Scientist: The target is a MazG-like family protein from Streptomycetaceae: MTTPQTGTPLLFETIRKIKAKLDGLTPLERDLEVVMRIGKIGEEAGEVHEALTLALGQNPRKGKDPEGWTKVENELCDVVFTALVALETVSEDAEAKLAERLAYVSDRTLNLT

The starting binder is a nanobody, numbered sequentially along its chain: QVQLVESGGGLVRTGGSLRLSCAASGSVNSYSTFKWYRQAPGLQREWIATIAAEDVTNYASSVEGRFTGSRENEETVYLYLNNLEPEDTAVYYCEVYRSVRSGSYWGQGTQVTVSS

Predicted structure:
């Protein structure tokens, strides 16, 4: 049985630290804080698209970026981290919620016939 | 579920000092962010301090330099009130936010009264 990769102490412990630091550095009204943290996911997804465009050379003004696919990978990671900070903000326990959702999706998907 | 109890309020003269405490029980941890608010008679509740993990603090301009927040442990924070003025007279509350579903938890408050 392979060791789970997403439950590691570094990932969710780090997400909790980042969220807690953001709480102190950029304090907002709670409702606005929730909106802004969720909304940042869209901003990061836009950066994935921008990086992809450069990796494929689809912006004639900028040409093809030789580091383009590395940037795509980095921005995808940023989408994941940003989504986890938002999840930690809206839920009591982001790690438990993700695990619950993974089990649901896994059961639904792996039981298709 | 979180329960919060504020304490340390009282009557003090202008220029005096107090230390307020907020003790939490239930689902809090070292990453939980505490906030201090106050409400003077006839006024809206006012945010005055945020005490986050990693020694990060932030203050409203009305109290910056006079009030200092600190965290003793994952369940207890303090607010040191210095150079108190009659305008600081209010009920002081602490708050912990948990989730959009649970919302925020509040204590019952502790009265601070500053006399001339």
């Amino acid at each position: 049985m392979t060791t789970p990769q997403t439950g590691t102490p570094l990932l969710f412990e780090t997400i909790r630290k980042i969220k807690a630091k953001l709480d102190g550095l950029t304090p907002l009204e709670r409702d606005l804080e929730v909106v802004m943290r969720i909304g940042k996911i869209g901003e990061e997804a836009g950066e994935v698209h921008e990086a992809l465009t450069l990796a494929l050379g689809q912006n004639p003004r900028k040409g093809k970026d030789p580091e383009g696919w590395t940037k795509v990978e980095n921005e995808l990671c940023d989408v994941v981290f940003t989504a986890l900070v938002a999840l930690e903000t809206v839920s009591e326990d982001a790690e438990a919620k993700l695990a619950e959702r993974l089990a649901y999706v896994s059961d639904r998907t792996l039981n298709l016939t | 579920q979180v329960q919060l109890v504020e304490s340390g309020g009282g009557l003090v003269r202008t220029g005096g000092s107090l230390r307020l405490s907020c003790a939490a029980s239930g689902s809090v941890n070292s990453y939980s962010t505490f906030k201090w608010y106050r409400q003077a008679p006839g006024l809206q509740r006012e945010w005055i301090a945020t005490i986050a993990a990693e020694d990060v603090t932030n203050y409203a301009s009305s109290v910056e330099g006079r009030f200092t927040g600190s965290r003793e442990n994952e369940e207890t924070v303090y607010l040191y009130l210095n150079n108190l003025e009659p305008e600081d007279t209010a009920v002081y509350y602490c708050e912990v936010y948990r989730s959009v579903r649970s919302g925020s938890y509040w204590g019952q408050g502790t009265q601070v009264t500053v006399s001339s």

Colleague: All the structures and outcomes here are a model's predictions, plausible but never checked by experiment.

Scientist: The first mutant combines T33V and S99P. In the binder, Thr33 of CDR1 hydrogen-bonds to the target's Asp23, and Ser99 of CDR3 rests against its Ser91 and Glu92. What happens?

Colleague: The predicted effect is strongly negative, and the binder can't be placed reliably. Valine lacks threonine's hydroxyl and proline constrains the backbone, so either swap could be responsible.

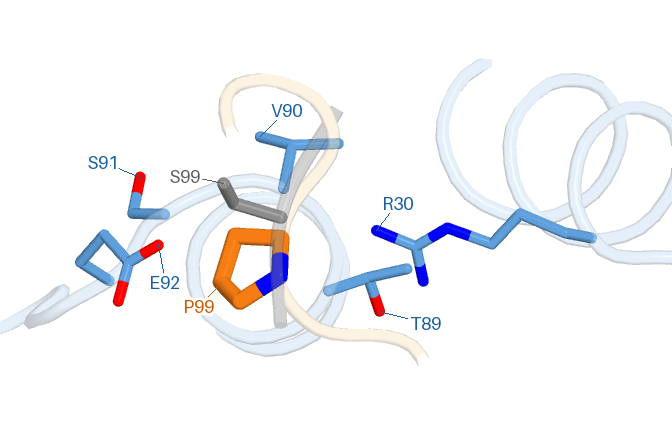
S99P near the target's Thr89, Val90, Ser91 and Glu92, with the old side chain gray, the new one orange and target residues blue, as in all the close-ups. The close-ups each come from a single predicted structure, whose polar contacts are dashed; only those that persist from model to model count as bonds in the text.

Scientist: What about S99N alone, at that same contact with Ser91 and Glu92?

Colleague: It is predicted to bind far more weakly, again without a dependable pose. Asparagine is polar like serine but larger, so space may be tight beside this target loop.

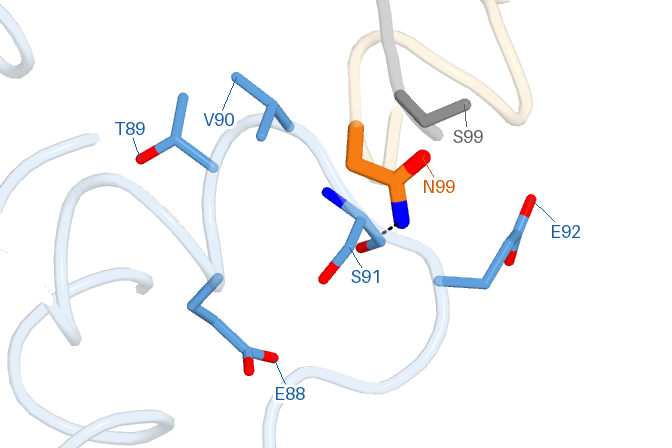
S99N with the target's Glu88 through Glu92.

Scientist: Y97E is also in CDR3. Tyr97 lies against the target's Arg30 and hydrogen-bonds to the backbone of its Thr89.

Colleague: The predicted effect is sharply negative, and no clear binding mode emerges. Glutamate might pair with arginine in principle, but it probably can't replace the ring's broad surface and reach.

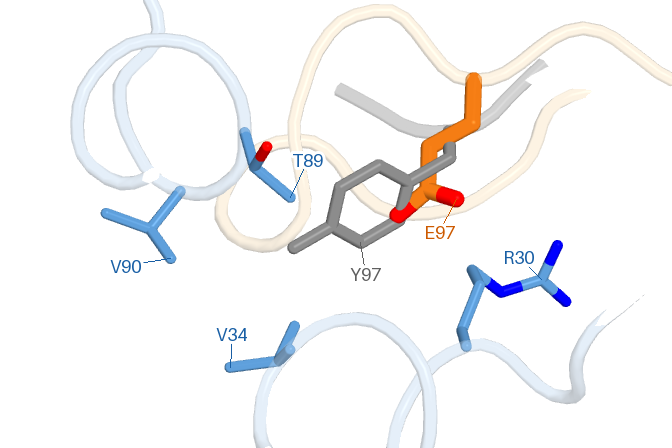
Y97E with the target's Arg30, Val34, Thr89 and Val90.

Scientist: And V100A with S102T? In CDR3, Val100 nestles against the target's Val34 and Val90, sharing a backbone hydrogen bond with Val90, while Ser102 hydrogen-bonds to the target's Glu92.

Colleague: Predicted binding is much weaker, with the pose uncertain. Alanine offers less hydrophobic surface and threonine's extra methyl could crowd its neighbors, but the two can't be separated. The starting design remains the current lead.

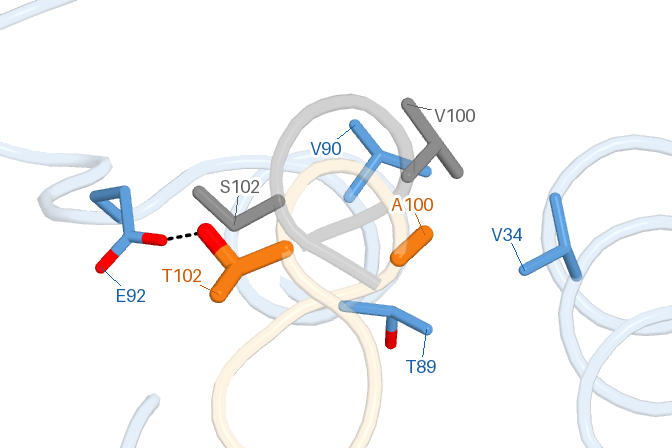
V100A and S102T with the target's Val34, Thr89, Val90 and Glu92.

Scientist: Over in CDR2 there's E54F. Glu54 only grazes the target's Lys17.

Colleague: This mutant is predicted to bind more tightly and becomes the current lead. Phe54 settles against Arg16, Lys17 and Ala20 on a target helix, and the binder's Val56 gains contact with Ala20. Arginine and lysine have long hydrocarbon stems, which with alanine probably make a good bed for a ring. The gain comes despite losing the binder's Tyr31 hydrogen bond to Glu13 and its Arg98 salt bridge to Glu92.

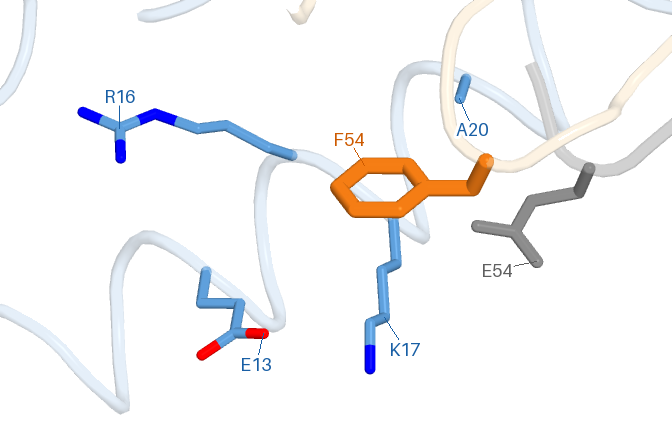
E54F with the target's Glu13, Arg16, Lys17 and Ala20.

Scientist: With Phe54 in place, what does N58Q do? Asn58, in CDR2, hydrogen-bonds to the backbone of the target's Gly24.

Colleague: The predicted effect is negative. Gln58 still touches Gly24, but the hydrogen bond is gone. One extra methylene probably puts the amide out of position.

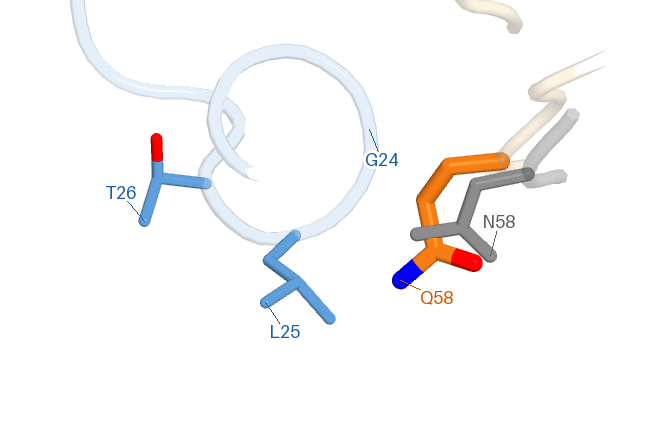
N58Q with the target's Gly24, Leu25 and Thr26.

Scientist: How about F54Q, replacing the ring that covers the target's Arg16, Lys17 and Ala20?

Colleague: It is predicted to bind much more weakly. Gln54 finds no lasting contact, and the binder's Val56 leaves Ala20. The salt bridge from the binder's Arg98 to Glu92 returns without rescuing it, which suggests that covering this patch matters more.

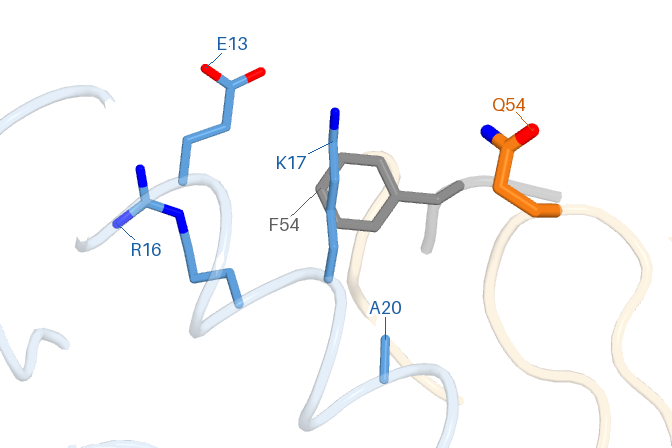
F54Q with the target's Glu13, Arg16, Lys17 and Ala20.

Scientist: Suppose Y31I comes with F54E. Tyr31, in CDR1, leans on the target's Arg16, which Phe54 touches along with Lys17 and Ala20.

Colleague: The predicted effect is heavily negative, with no trustworthy pose. Both rings beside Arg16 are gone. The starting design held a pose with Glu54, so Y31I may add to the damage, though it isn't tested alone.

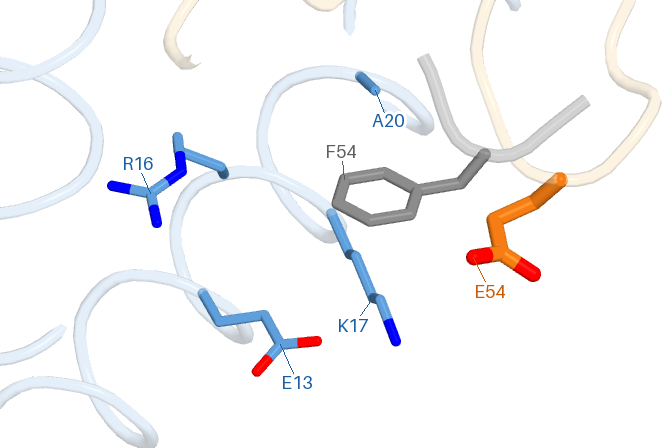
F54E with the target's Glu13, Arg16, Lys17 and Ala20.

Scientist: Next is K35Y with S99G. Lys35, in CDR1, sits close to the target's Arg30, also positive, and Ser99 still meets the target's Ser91 and Glu92.

Colleague: Here the predicted effect is positive, and both swaps join Phe54 in the current lead. Tyr35 lies against Arg30 and hydrogen-bonds to it. Gly99 only brushes Thr89, Val90 and Ser91, while the binder's Tyr97 gains contact with Val34. Removing the charge repulsion plausibly helps, and glycine may let CDR3 settle, but neither swap can be credited alone.

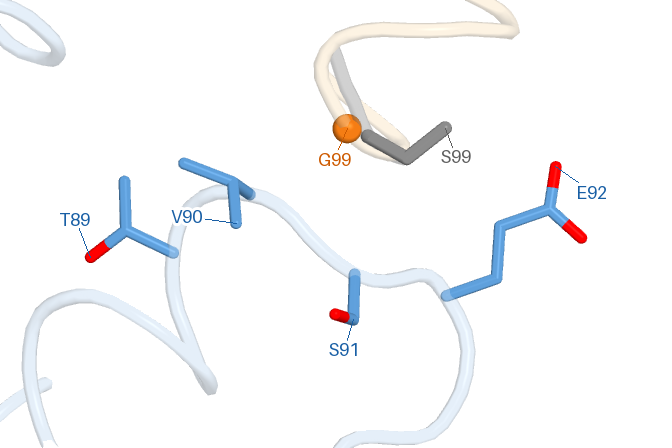
S99G with the target's Thr89, Val90, Ser91 and Glu92.

Scientist: From there, what about Y35K with Y97N? Tyr35 hydrogen-bonds to the target's Arg30, and Tyr97 spans its Arg30, Val34 and Thr89.

Colleague: The pair is predicted to bind far more weakly. Lys35 just skims the target's Leu28 and Glu33. Asn97 hydrogen-bonds to Arg30 but no longer reaches Val34 or Thr89. That one bond seems a poor substitute for the two rings, though their shares are unknown.

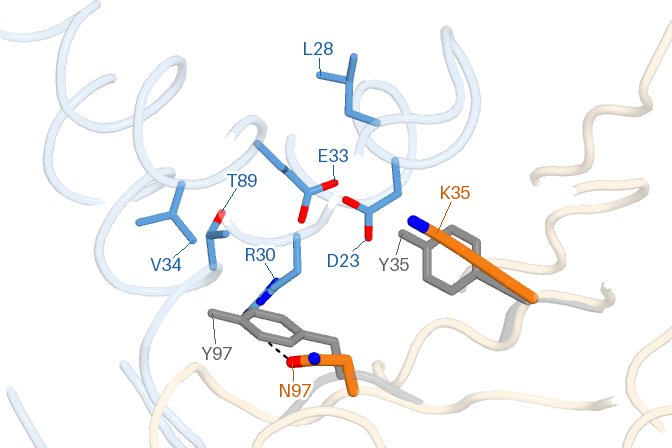
Y97N and Y35K with the target's Leu28, Arg30, Glu33, Val34 and Thr89.

Scientist: And T33R? Thr33 sits against the target's Asp23 and hydrogen-bonds to it.

Colleague: The predicted effect is strongly negative. Arg33 forms salt bridges with the target's Asp23 and Glu33, but also approaches its positive Lys19. Elsewhere the binder makes new contacts with Gly24 and Arg30, yet loses the Tyr35 hydrogen bond to Arg30, the Trp47 contact with Pro27 and the Ala52 contact with Ala20. Repulsion and a disturbed fit probably outweigh the salt bridges.

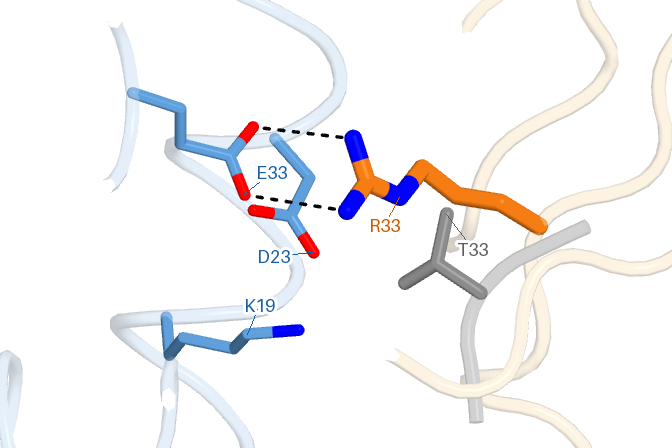
T33R with the target's Lys19, Asp23 and Glu33.

Scientist: Consider Y35Q with T50F. Tyr35 has its bond to the target's Arg30, while Thr50, in CDR2, hardly reaches the target's Asp23.

Colleague: Binding is predicted to weaken. Gln35 hydrogen-bonds to the backbone of the target's Pro27 instead, Phe50 covers Asp23, Gly24 and Pro27, and the binder's Trp47 gains Leu28. But its Thr33 loses Asp23 and its Ala52 loses Ala20. The new ring may displace useful contacts, or losing Tyr35 may be the main cost.

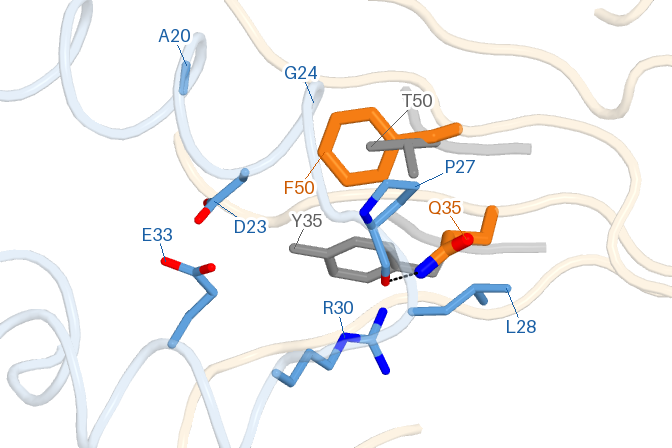
Y35Q and T50F with the target's Asp23, Gly24, Pro27 and Arg30.

Scientist: What does N58W do? Asn58 touches the target's Gly24 and bonds to its backbone.

Colleague: It is predicted to bind much more weakly. Trp58 lies against Gly24 and Leu25, and the binder's Tyr37 picks up a hydrogen bond to Arg30. As with glutamine, though, the bond to Gly24 disappears, so this spot seems to value a short, well-placed amide over bulk.

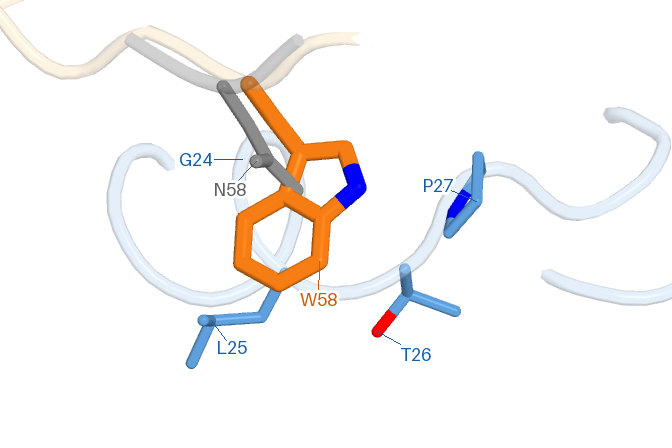
N58W with the target's Gly24 through Pro27.

Scientist: Now Y31F with G99L. Tyr31 rests on the target's Arg16, and Gly99 lightly touches its Thr89, Val90 and Ser91.

Colleague: The predicted effect is markedly negative. Phe31 keeps Arg16, and Leu99 makes only faint contact with Ser91 and Glu92. The binder gains contacts with Glu92 and Arg30, but its Tyr35 loses the bond to Arg30, and its Val56 and Asn58 pull back from Lys21 and Gly24. Leucine's bulk is a suspect, given the earlier asparagine result, but the missing hydroxyl could matter too.

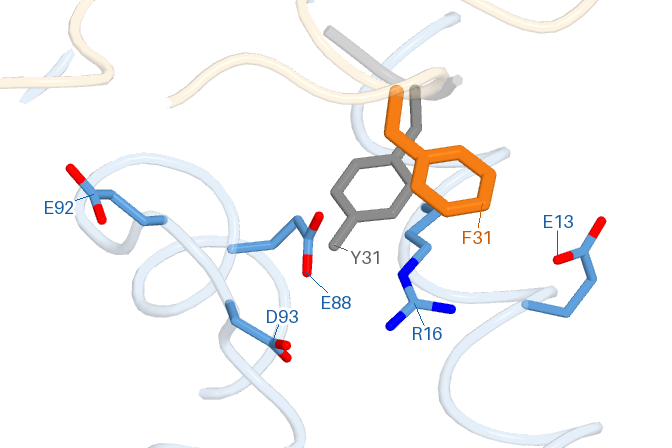
Y31F with the target's Glu13, Arg16, Glu88, Glu92 and Asp93.

Scientist: And G99E by itself, where glycine just skirts the target's Thr89, Val90 and Ser91?

Colleague: Weaker binding is predicted. Glu99 presses against Ser91 and Glu92, and the binder's Tyr37 bonds to Arg30. However, its Arg98 and Ser102 both lose Glu92, and its Tyr97 loses Val34. A larger side chain, sharing Glu92's negative charge, probably unsettles CDR3.

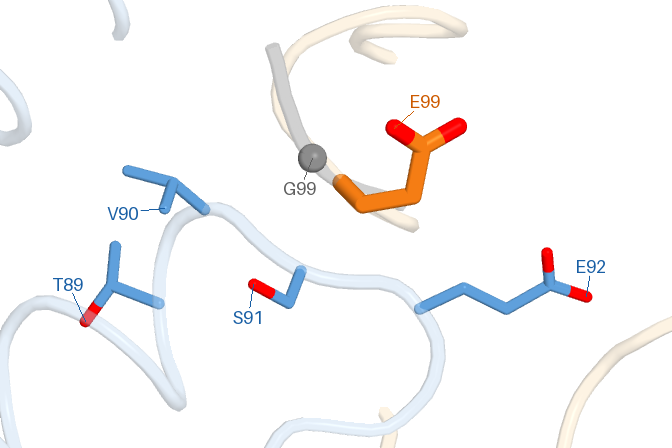
G99E with the target's Thr89, Val90, Ser91 and Glu92.

Scientist: What about Y31W, at the ring touching the target's Arg16?

Colleague: The predicted effect is about neutral, so the current lead stays. Trp31 keeps Arg16, reaches the target's Asp93 and hydrogen-bonds to its Glu88, while the binder's Asn29 bonds to the backbone of Glu92. A larger ring seems to fit, but the contacts don't explain why nothing is gained.

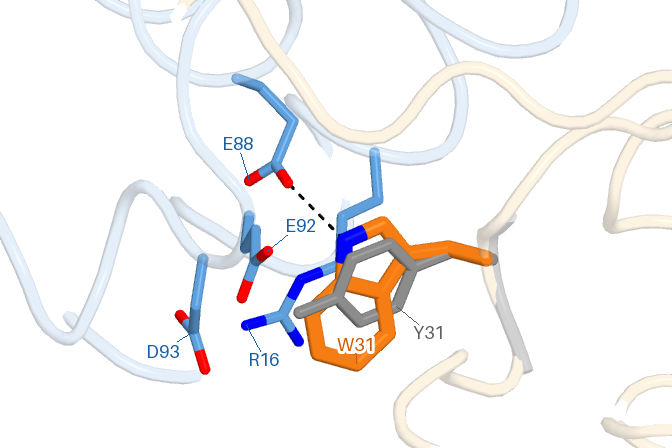
Y31W with the target's Arg16, Glu88, Glu92 and Asp93.

Scientist: How does F54R fare? Phe54 still lies across the target's Arg16, Lys17 and Ala20.

Colleague: It is predicted to bind far more weakly. Arg54 holds no stable contact, the binder's Val56 loses Ala20, and its Tyr97 loses Val34. Like glutamine, arginine fails to cover the patch, and Arg16 and Lys17 probably repel it as well.

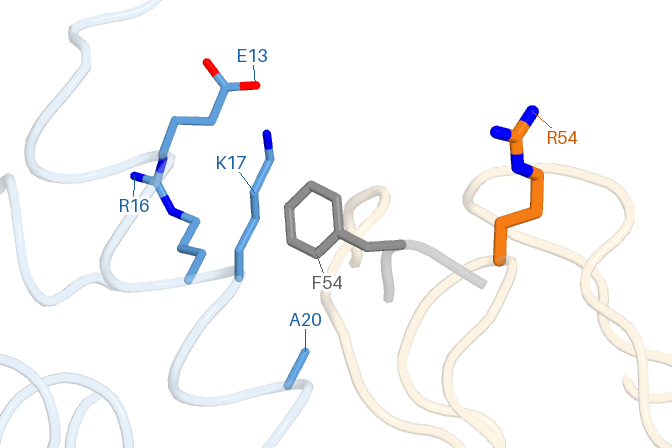
F54R with the target's Glu13, Arg16, Lys17 and Ala20.

Scientist: And T33H with F54W? Thr33 bonds to the target's Asp23, and Phe54 covers that same helical patch.

Colleague: The predicted effect is negative, and the pose shifts. His33 keeps a hydrogen bond to Asp23 and touches Ala20, but Trp54 now lies against the target's Lys21. The binder's Tyr31 moves from Arg16 to Lys17, its Tyr35 gives up the Arg30 bond and meets Pro27, and its Ala52 loses Ala20. Both new side chains are larger, so either could force the shift.

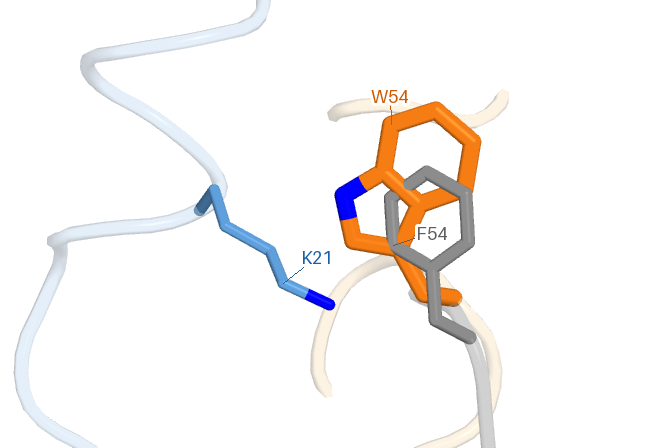
F54W with the target's Lys21, showing the old binder laid onto the new pose.

Scientist: Which design comes out best overall?

Colleague: The current lead, carrying K35Y, E54F and S99G. It is predicted to bind far more tightly than the starting design, with a confidently modelled interface. Its sequence is: QVQLVESGGGLVRTGGSLRLSCAASGSVNSYSTFYWYRQAPGLQREWIATIAAFDVTNYASSVEGRFTGSRENEETVYLYLNNLEPEDTAVYYCEVYRGVRSGSYWGQGTQVTVSS

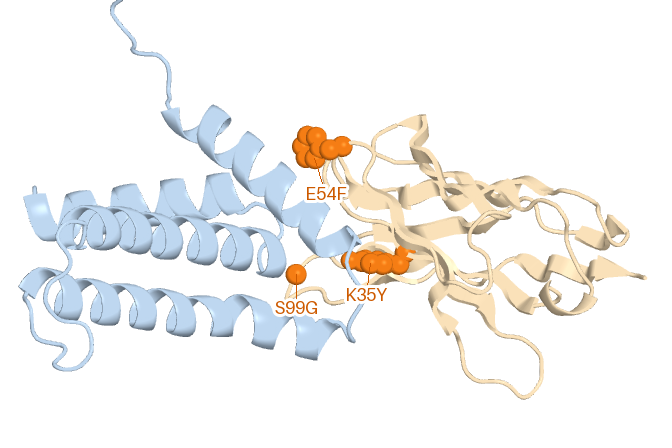
The whole final complex, with the target pale blue, the binder pale orange and the side chains that differ from the start as orange spheres.

Scientist: So what does this target want from a binder?

Colleague: The clearest preference in the predictions is phenylalanine at binder position 54, over the target's Arg16, Lys17 and Ala20. Beside it, tyrosine or tryptophan serves at 31. They also favor tyrosines at 35 and 97 around the target's Arg30, although the swaps at 35 never come alone.

Short polar side chains suit the target's Asp23 and the backbone of its Gly24, met by the binder's Thr33 and Asn58. In CDR3, the predictions favor a small residue at 99, with glycine in the best design. They also support keeping Val100 against the target's valines and Ser102 on its Glu92, though those two are only tested together.

They argue against polar or charged residues at 54, losing the ring at 97, arginine at 33, and larger side chains at 58 or 99. A new salt bridge or extra contact tends not to pay when it disrupts the fit around it.